Q: How does an antibody cover a surface where greasy leucines lie among lysines, arginines and acidic residues? The target is a response regulatory domain-containing protein from Bacteroidales.

Target sequence: MEPEKRPIILIAEDDESNYLLLFALLKRDYQIIHAHDGIEAIQLFKNFPPDAILMDIKMPHMDGLTAMQTIREIDHDIPIIVVSAYAYEQDKQTAYSCGCNAYIMKPVDAKKLTSTISLLLSIKEHHISIH

Starting antibody Fv: VH: QVQLQESGAGLVKPSETLSLTCGVAGGSIRGHWWSWIRQPPGKGLEWIGEIDYSGSTDYNPSLKSRVTISVDTSKSQFSLKLSSVTAADTAVYYCARGGDGGGLSLAFLYWGQGTLVTVSS VL: DIQMTQSPSILSASVGDRVTITCRASQSGIGGPAWYQQKPGKAPTLVIYDADTLASGVPSRFSGTESGTEFTLTISSLQPDDFATYYCQQLFVDLITFGQGTKLEIK

In silico complex, binder last:
Amino acid sequence: MEPEKRPIILIAEDDESNYLLLFALLKRDYQIIHAHDGIEAIQLFKNFPPDAILMDIKMPHMDGLTAMQTIREIDHDIPIIVVSAYAYEQDKQTAYSCGCNAYIMKPVDAKKLTSTISLLLSIKEHHISIH
Amino acid sequence: QVQLQESGAGLVKPSETLSLTCGVAGGSIRGHWWSWIRQPPGKGLEWIGEIDYSGSTDYNPSLKSRVTISVDTSKSQFSLKLSSVTAADTAVYYCARGGDGGGLSLAFLYWGQGTLVTVSS
Amino acid sequence: DIQMTQSPSILSASVGDRVTITCRASQSGIGGPAWYQQKPGKAPTLVIYDADTLASGVPSRFSGTESGTEFTLTISSLQPDDFATYYCQQLFVDLITFGQGTKLEIK
């Protein structure tokens, strides 16, 4: 009798269609928590700490860059993957300067997303074990 | 390793309800999504629907009005009910689960042996 | 309606032949397709997942490709054990769909 141990992924995404695609892709490997904007992302992060965050940039009320900066003030190590329609190098550099660990462009490549999540969770697990 | 086994009545009368159970051994029912898939004799595979340990379900829209999938985590079982059956529902019924991680979880790695259900007067 | 169309429905070939089975989706799916082999009286077994990745234990003569909504399964040198029925599979939002199958027969 083994307890559930799937990692928890917080998905911050305001567009329902984009969220449903991510959910369908990830629900078999992960427990999913959905935030509809940056404010909800911070609230859910504090109340139900996830193992990693997928963060859209463009969201109502508070954008993903601001939400990520706020989360980084609390947790320097949690993996944050930005998922964005913006393709310019400046957008990537801005996201990394705000604290993301990876940047993935829409439309999401399923193999790239799943391998990125797996890699970042593996790095986090090793880091915690060493400490 | 995880093993799946279908069980239930092999003969069902028209208009009645088809009922099957999948027993799960060698692994946890929690933390996965579990599917029913059927295959009419000599024909292709049709996904019926899926369920997780919490009871969340997704059903094939073509069957949704007649399908109920349920789970009993204490017995490590999940079940299929298909109402108002006709001869068109005669098929081998499989339970199945995806693999672990990445794209392997989007495919069906583990299958039961299948059980034939015949709908006949 | 979402459809997965396999071609051909029946393929006759000899040991040693290179064979290709094609599957076309009516729209884009989520993630790469999978391919299954099924022998009479048995459950399907996974051959390819994520478009081009071999399942564990599958010989390297099997390969897969994906281009847009068209997917292929290729067996580079057909062996006796490869005569079976093959199905493609794709995930869509809230739906999993299989192709109708390709029966690979000995010529």
């Amino acid at each position: 009798m083994e307890p559930e141990k799937r990692p928890i992924i917080l998905i911050a995404e305001d567009d329902e269609s984009n969220y449903l695609l991510l959910f369908a892709l990830l629900k078999r490997d992960y427990q999913i928590i959905h935030a509809h904007d940056g404010i909800e992302a911070i609230q859910l992060f504090k109340n139900f700490p996830p193992d990693a965050i997928l963060m859209d940039i463009k969201m109502p009320h508070m954008d993903g860059l601001t939400a990520m900066q706020t989360i980084r003030e609390i947790d320097h190590d949690i993996p944050i993957i930005v998922v964005s329609a913006y393709a310019y190098e400046q957008d990537k550099q801005t996201a990394y300067s705000c604290g993301c660990n990876a940047y993935i462009m829409k439309p999401v490549d399923a193999k790239k997303l799943t391998s990125t999540i797996s890699l970042l969770l593996s790095i986090k697990e090793h880091h915690i074990s060493i400490h | 390793q995880v093993q799946l086994q279908e069980s239930g009545a092999g003969l069902v009368k028209p208009s009645e309800t088809l009922s099957l159970t999948c027993g799960v051994a060698g692994g946890s029912i929690r933390g996965h999504w579990w599917s029913w898939i059927r295959q009419p004799p000599g024909k292709g595979l049709e996904w019926i629907g899926e369920i997780d340990y919490s009871g969340s379900t997704d059903y094939n829209p073509s069957l949704k009005s007649r399908v109920t999938i349920s789970v009993d985590t204490s017995k490590s079982q999940f079940s299929l009910k298909l109402s108002s059956v006709t001869a068109a529902d005669t098929a081998v019924y499989y339970c199945a689960r995806g693999g672990d991680g990445g794209g392997l979880s989007l495919a069906f790695l583990y299958w039961g042996q299948g059980t034939l259900v015949t709908v006949s007067s | 309606d979402i459809q997965m169309t396999q071609s051909p429905s029946i393929l006759s070939a000899s040991v040693g032949d290179r064979v290709t089975i094609t599957c076309r989706a009516s729209q884009s799916g989520i993630g790469g397709p999978a391919w299954y082999q099924q022998k009479p009286g048995k459950a399907p077994t996974l051959v390819i997942y994520d478009a081009d990745t071999l399942a564990s234990g599958v010989p390297s003569r099997f390969s897969g490709t994906e281009s847009g909504t068209e997917f292929t399964l290729t067996i580079s040198s057909l062996q006796p054990d490869d005569f079976a029925t093959y199905y493609c599979q794709q995930l869509f939002v809230d739906l999993i769909t299989f192709g109708q199958g390709t029966k690979l027969e000995i010529k």

A: In general, it must bury nonpolar groups while giving partners to any charges it takes out of water. Every structure here is predicted, and every outcome is computed from those models rather than measured. H: and L: mark the antibody's heavy and light chains, unprefixed residues belong to the target, and numbering is sequential along each chain.

Q: What does L:Leu91→Val do in CDR-L3?

A: The leucine only brushes Ala24 and Arg28. The swap is predicted to be beneficial, and this candidate becomes the working design. Valine grazes just Arg28, but L:Ile30 now rests against Ala24 and L:Val93 against Leu20. A smaller side chain probably lets its neighbours settle closer.

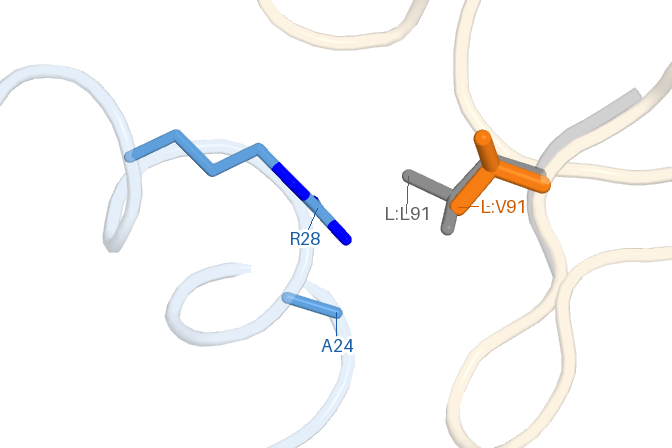
L:Leu91→Val, with the old side chain gray, the new one orange, and target Ala24 and Arg28 blue. In every panel, a dashed line is a polar contact in that particular model; the description keeps to bonds found in a majority of the models.

Q: And H:Asp58→Glu in CDR-H2?

A: The aspartate forms a salt bridge with Lys27. Lengthening it is predicted to be neutral, so the working design stands. Glutamate makes only glancing contact with Lys27, suggesting that this bridge contributes little.

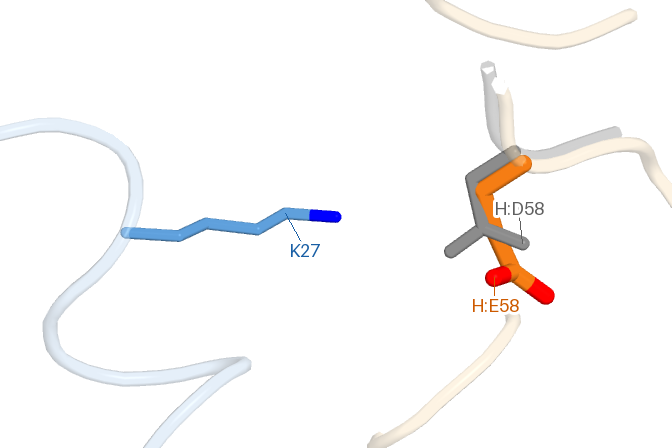
H:Asp58→Glu beside target Lys27.

Q: What about H:Ser105→Thr in CDR-H3?

A: The serine hydrogen-bonds to Asp29. Predicted affinity is far lower, and no reliable binding pose emerges. Threonine keeps the hydroxyl, so its extra methyl may crowd the site.

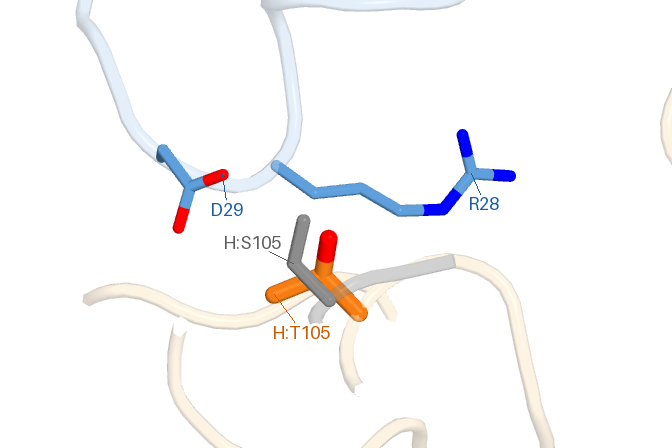
H:Ser105→Thr with target Arg28 and Asp29.

Q: Suppose H:Trp33→Tyr, L:Asp50→Gln and L:Thr53→Tyr come together?

A: The CDR-H1 tryptophan lies against Lys27 and Arg28 and hydrogen-bonds to the Lys27 backbone. In CDR-L2, the aspartate pairs with Lys111, while the threonine has no consistent contact. This candidate is a much poorer predicted binder, with no dependable placement. Losing the indole or the charge could be responsible, but their effects cannot be separated.

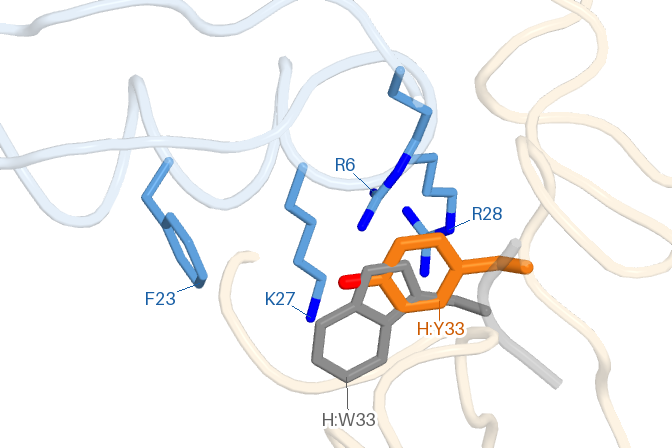
H:Trp33→Tyr among target Arg6, Phe23, Lys27 and Arg28.

Q: How about H:Ser105→Trp, L:Gly31→Tyr and L:Asp50→Gln?

A: The serine bonds to Asp29, the CDR-L1 glycine skims Ala110, and the aspartate bridges to Lys111. Together the swaps are predicted to be strongly deleterious, leaving the complex uncertain. Added bulk and lost polar partners are both plausible causes.

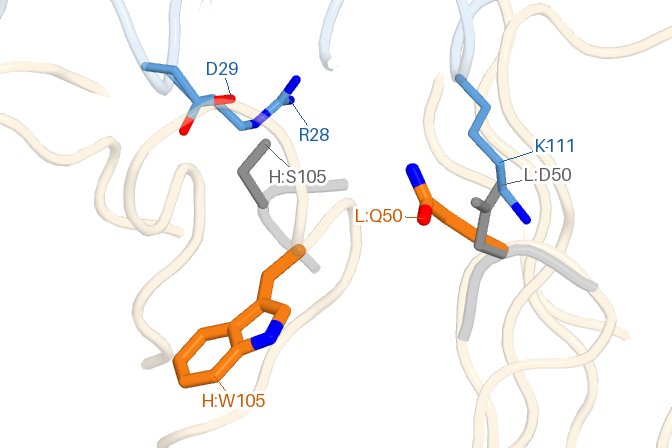
H:Ser105→Trp and L:Asp50→Gln laid onto the working design's pose, with target Arg28, Asp29 and Lys111.

Q: What happens with L:Ile30→Val in CDR-L1?

A: The isoleucine covers Leu21, Ala24 and Leu25 on a target helix. Predicted affinity is higher with valine, which joins the working design. It covers the same residues, while H:Arg30 loses its contact with Pro3. The contacts don't explain the gain, though valine may fit more comfortably.

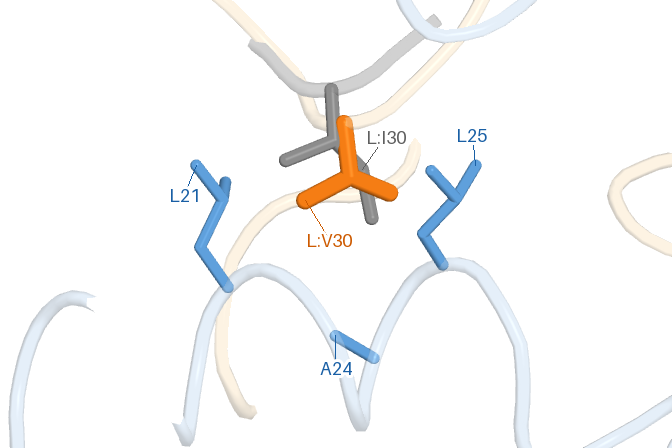
L:Ile30→Val with target Leu21, Ala24 and Leu25.

Q: And H:Gly102→Pro in CDR-H3?

A: The glycine lightly touches Asp29. This candidate is expected to be a far weaker binder and is set aside. Proline grazes Asp29 and Ser118, and H:Arg30 loses its hydrogen bond to the Glu2 backbone. Those modest changes leave the size of the drop unexplained.

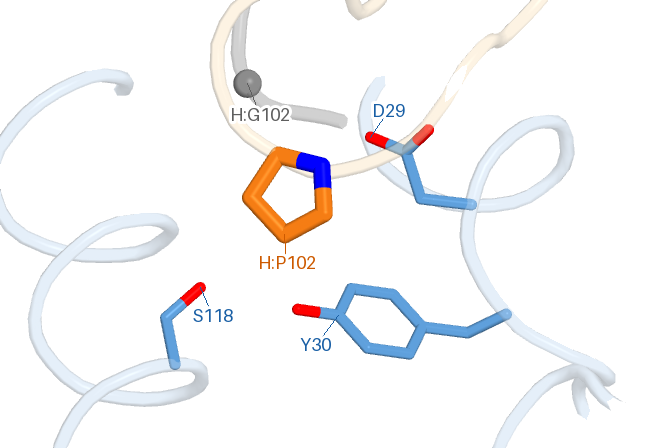
H:Gly102→Pro near target Asp29, Tyr30 and Ser118.

Q: What if H:Gly102→Pro comes with H:Asp58→Glu and L:Val91→Leu?

A: The glycine brushes Asp29, the aspartate pairs with Lys27, and the valine skims Arg28. Predicted affinity is much lower, without a trustworthy pose. Proline and leucine each fare worse in single comparisons, making them likelier causes than glutamate.

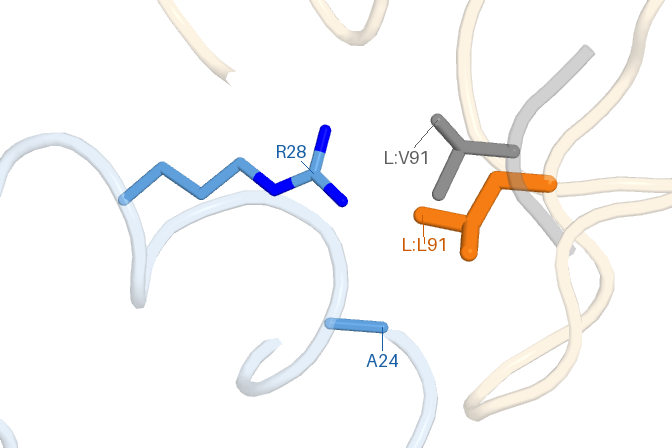
L:Val91→Leu beside target Ala24 and Arg28.

Q: How do H:Gly31→His, H:Asp58→Met and L:Val30→Asp fare?

A: The CDR-H1 glycine's backbone hydrogen-bonds to Arg6, the aspartate bridges to Lys27, and the valine sits on Leu21, Ala24 and Leu25. The result is a far poorer predicted binder with no settled orientation. Burying a carboxylate against leucines is probably costly, although the other swaps may contribute.

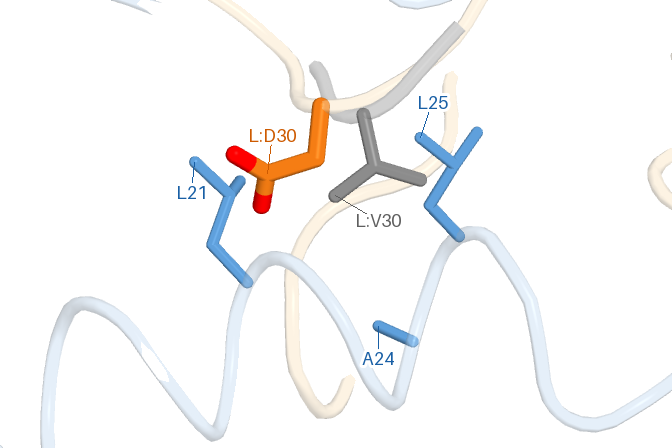
L:Val30→Asp overlaid on the working design's pose, with target Leu21, Ala24 and Leu25.

Q: What does L:Val91→Tyr do?

A: The valine just reaches Arg28. Tyrosine is predicted to be highly deleterious, and its contacts cannot be assigned reliably. Since valine also outranks leucine, space here seems limited.

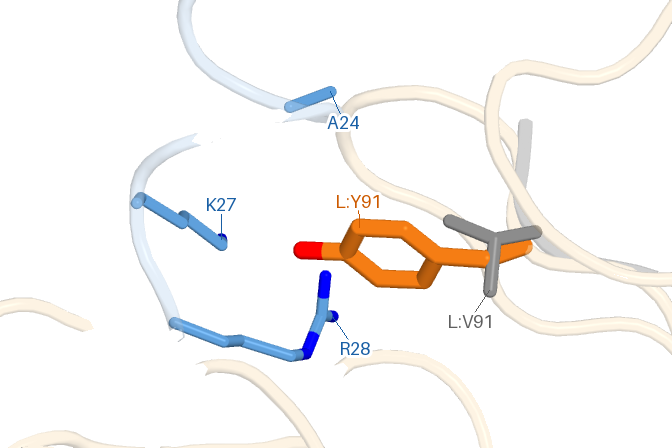
L:Val91→Tyr placed on the working design's pose, with target Ala24, Lys27 and Arg28.

Q: Does H:Trp33→Glu suit the nearby positive charges?

A: The tryptophan lies along Lys27 and Arg28 and bonds to the Lys27 backbone. With glutamate, predicted affinity falls steeply and no convincing complex forms. A carboxylate offers neither a broad face nor a hydrogen-bond donor, so opposite charge alone is apparently insufficient.

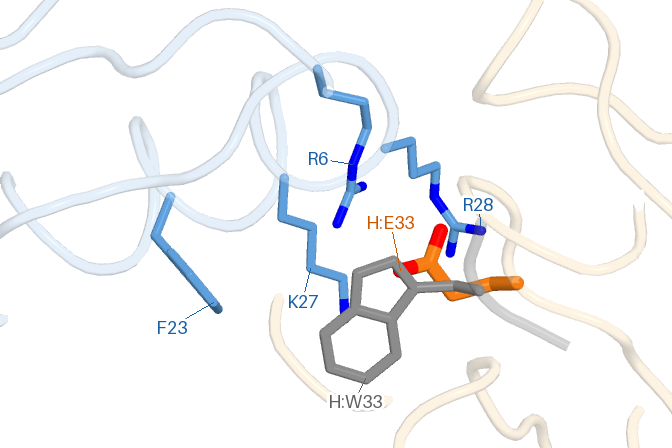
H:Trp33→Glu among target Arg6, Phe23, Lys27 and Arg28.

Q: And H:Tyr53→Val, H:Ser105→Glu and H:Leu106→Phe?

A: The CDR-H2 tyrosine grazes Glu4 and Arg6. In CDR-H3, the serine bonds to Asp29 and the leucine brushes Ala24, Leu25 and Arg28. A much weaker binder is expected, with its position unresolved. Repulsion between the new glutamate and Asp29 is plausible, but no swap is isolated.

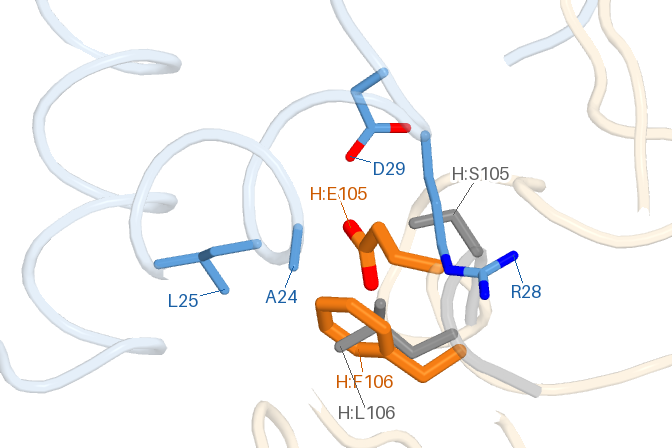
H:Ser105→Glu and H:Leu106→Phe with target Ala24, Leu25, Arg28 and Asp29.

Q: What about H:Glu50→Leu in CDR-H2?

A: The glutamate forms salt bridges with Lys27 and Arg28. Replacing it is predicted to be severely deleterious, and no firm pose remains. Leucine likely leaves those charges poorly compensated.

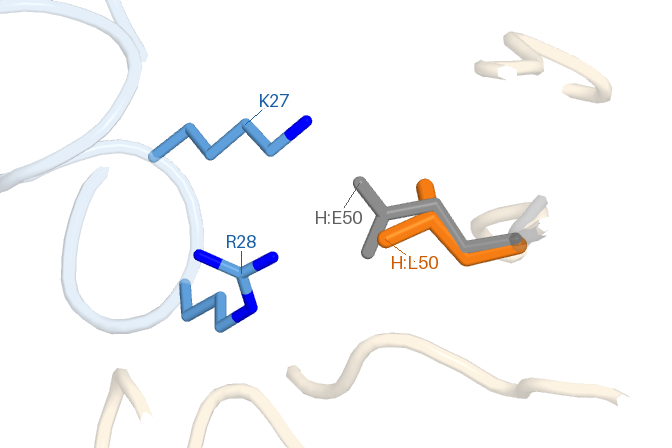
H:Glu50→Leu laid onto the working design's pose, with target Lys27 and Arg28.

Q: And L:Val91→Trp?

A: Again, the valine has only slight contact with Arg28. Predicted affinity is far lower, with no credible arrangement of the partners. This fits the inference that the position is cramped.

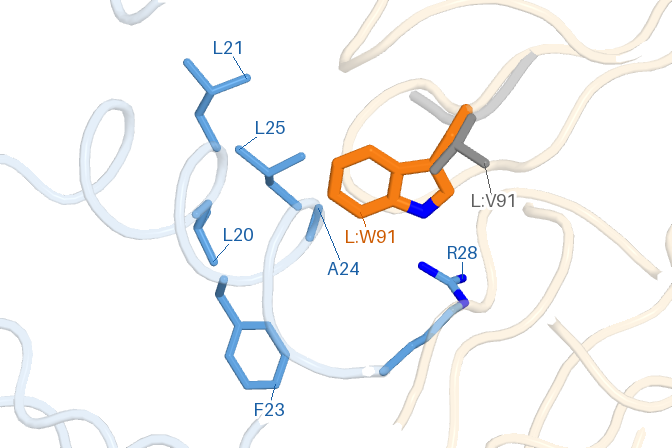
L:Val91→Trp overlaid on the working design's pose, with target Leu20, Leu21, Phe23, Ala24, Leu25 and Arg28.

Q: What comes of combining H:Tyr53→Asp, H:Asp58→Glu and H:Gly102→Pro?

A: The tyrosine skims Glu4 and Arg6, the aspartate pairs with Lys27, and the glycine brushes Asp29. This candidate is a better predicted binder and becomes the working design. H:Pro102 now nestles against Asp29 and Thr114, and H:Leu106 against Arg28. H:Asp53 grazes Arg6, H:Glu58 grazes Lys27, and H:Arg30 loses its bond to the Glu2 backbone. Proline's effect evidently depends on context. A smaller, acidic residue near Arg6 may let the loops seat differently, but no single swap can take the credit.

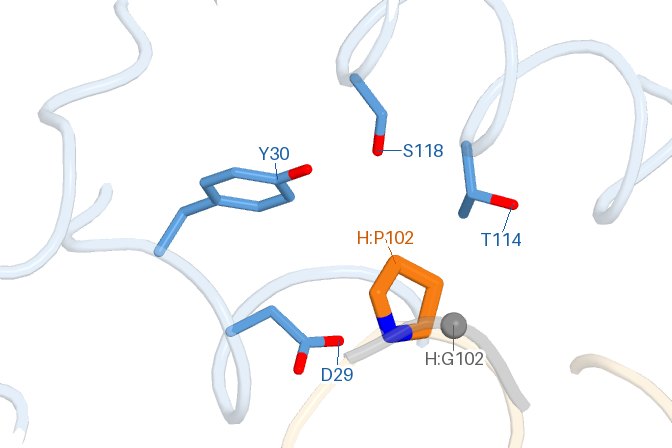
H:Gly102→Pro with target Asp29, Tyr30, Thr114 and Ser118.

Q: How about H:Arg30→Thr, H:Asp100→Pro and L:Gly31→Tyr?

A: All three make light contact: the CDR-H1 arginine with Glu2, the CDR-H3 aspartate with Asp29, and the glycine with Leu25 and Ala110. Predicted affinity is lower, so the working design stays. Threonine brushes Glu4, proline has no steady partner, and tyrosine presses against Leu25, Ala110 and Lys111. L:Val30 trades Leu25 for Leu21, and L:Asp52 loses its salt bridge to Lys111. The ring may gain contacts at its neighbours' expense, though the other swaps could matter too.

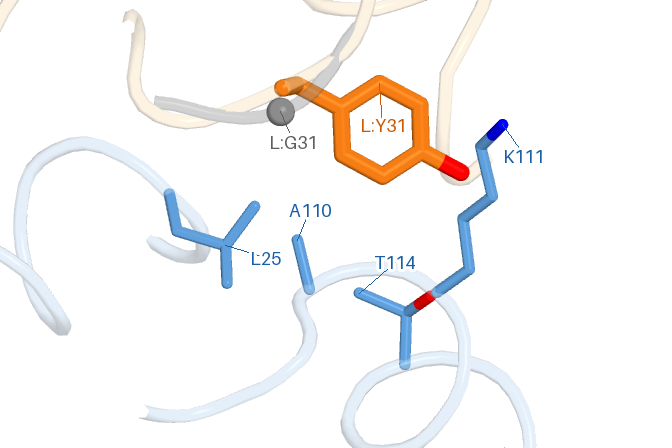
L:Gly31→Tyr near target Leu25, Ala110, Lys111 and Thr114.

Q: Which candidate ranks highest overall?

A: The one carrying L:Leu91→Val, L:Ile30→Val, H:Tyr53→Asp, H:Asp58→Glu and H:Gly102→Pro. It is expected to be a far stronger binder than the start, and its interface is modelled with confidence.

Its sequence: VH: QVQLQESGAGLVKPSETLSLTCGVAGGSIRGHWWSWIRQPPGKGLEWIGEIDDSGSTEYNPSLKSRVTISVDTSKSQFSLKLSSVTAADTAVYYCARGGDGPGLSLAFLYWGQGTLVTVSS VL: DIQMTQSPSILSASVGDRVTITCRASQSGVGGPAWYQQKPGKAPTLVIYDADTLASGVPSRFSGTESGTEFTLTISSLQPDDFATYYCQQVFVDLITFGQGTKLEIK

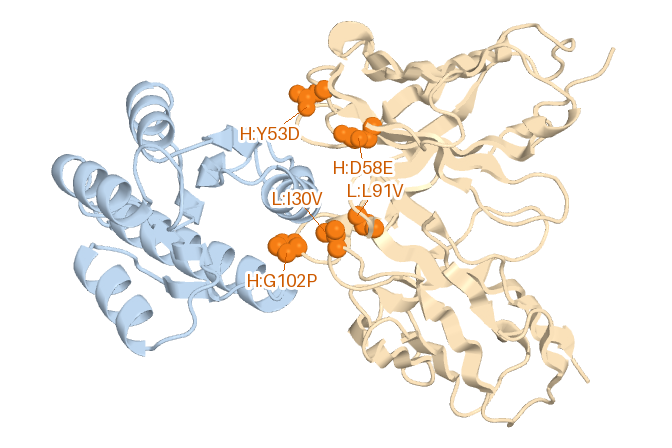
The whole final complex, with the target pale blue, the binder pale orange, and side chains that differ from the start as orange spheres.

Q: So what does this target want from a binder?

A: The predictions favor an indole at H:Trp33 and a carboxylate at H:Glu50 to hold Lys27 and Arg28. Asp29 takes hydrogen bonds from the H:Gly101 backbone and the small hydroxyl side chain of H:Ser105, while the acids L:Asp50 and L:Asp52 pair with Lys111. Compact nonpolar residues, L:Val30 and L:Val93, cover the leucine-rich helix, with L:Val91 staying small beside them. H:Pro102 is favored only alongside H:Asp53 and H:Glu58.

They disfavor bulk at L:91, even modest enlargement of H:Ser105, and loss of the H:Trp33 indole or H:Glu50 charge. Less certainly, they also argue against placing acids on the leucine patch or facing Asp29.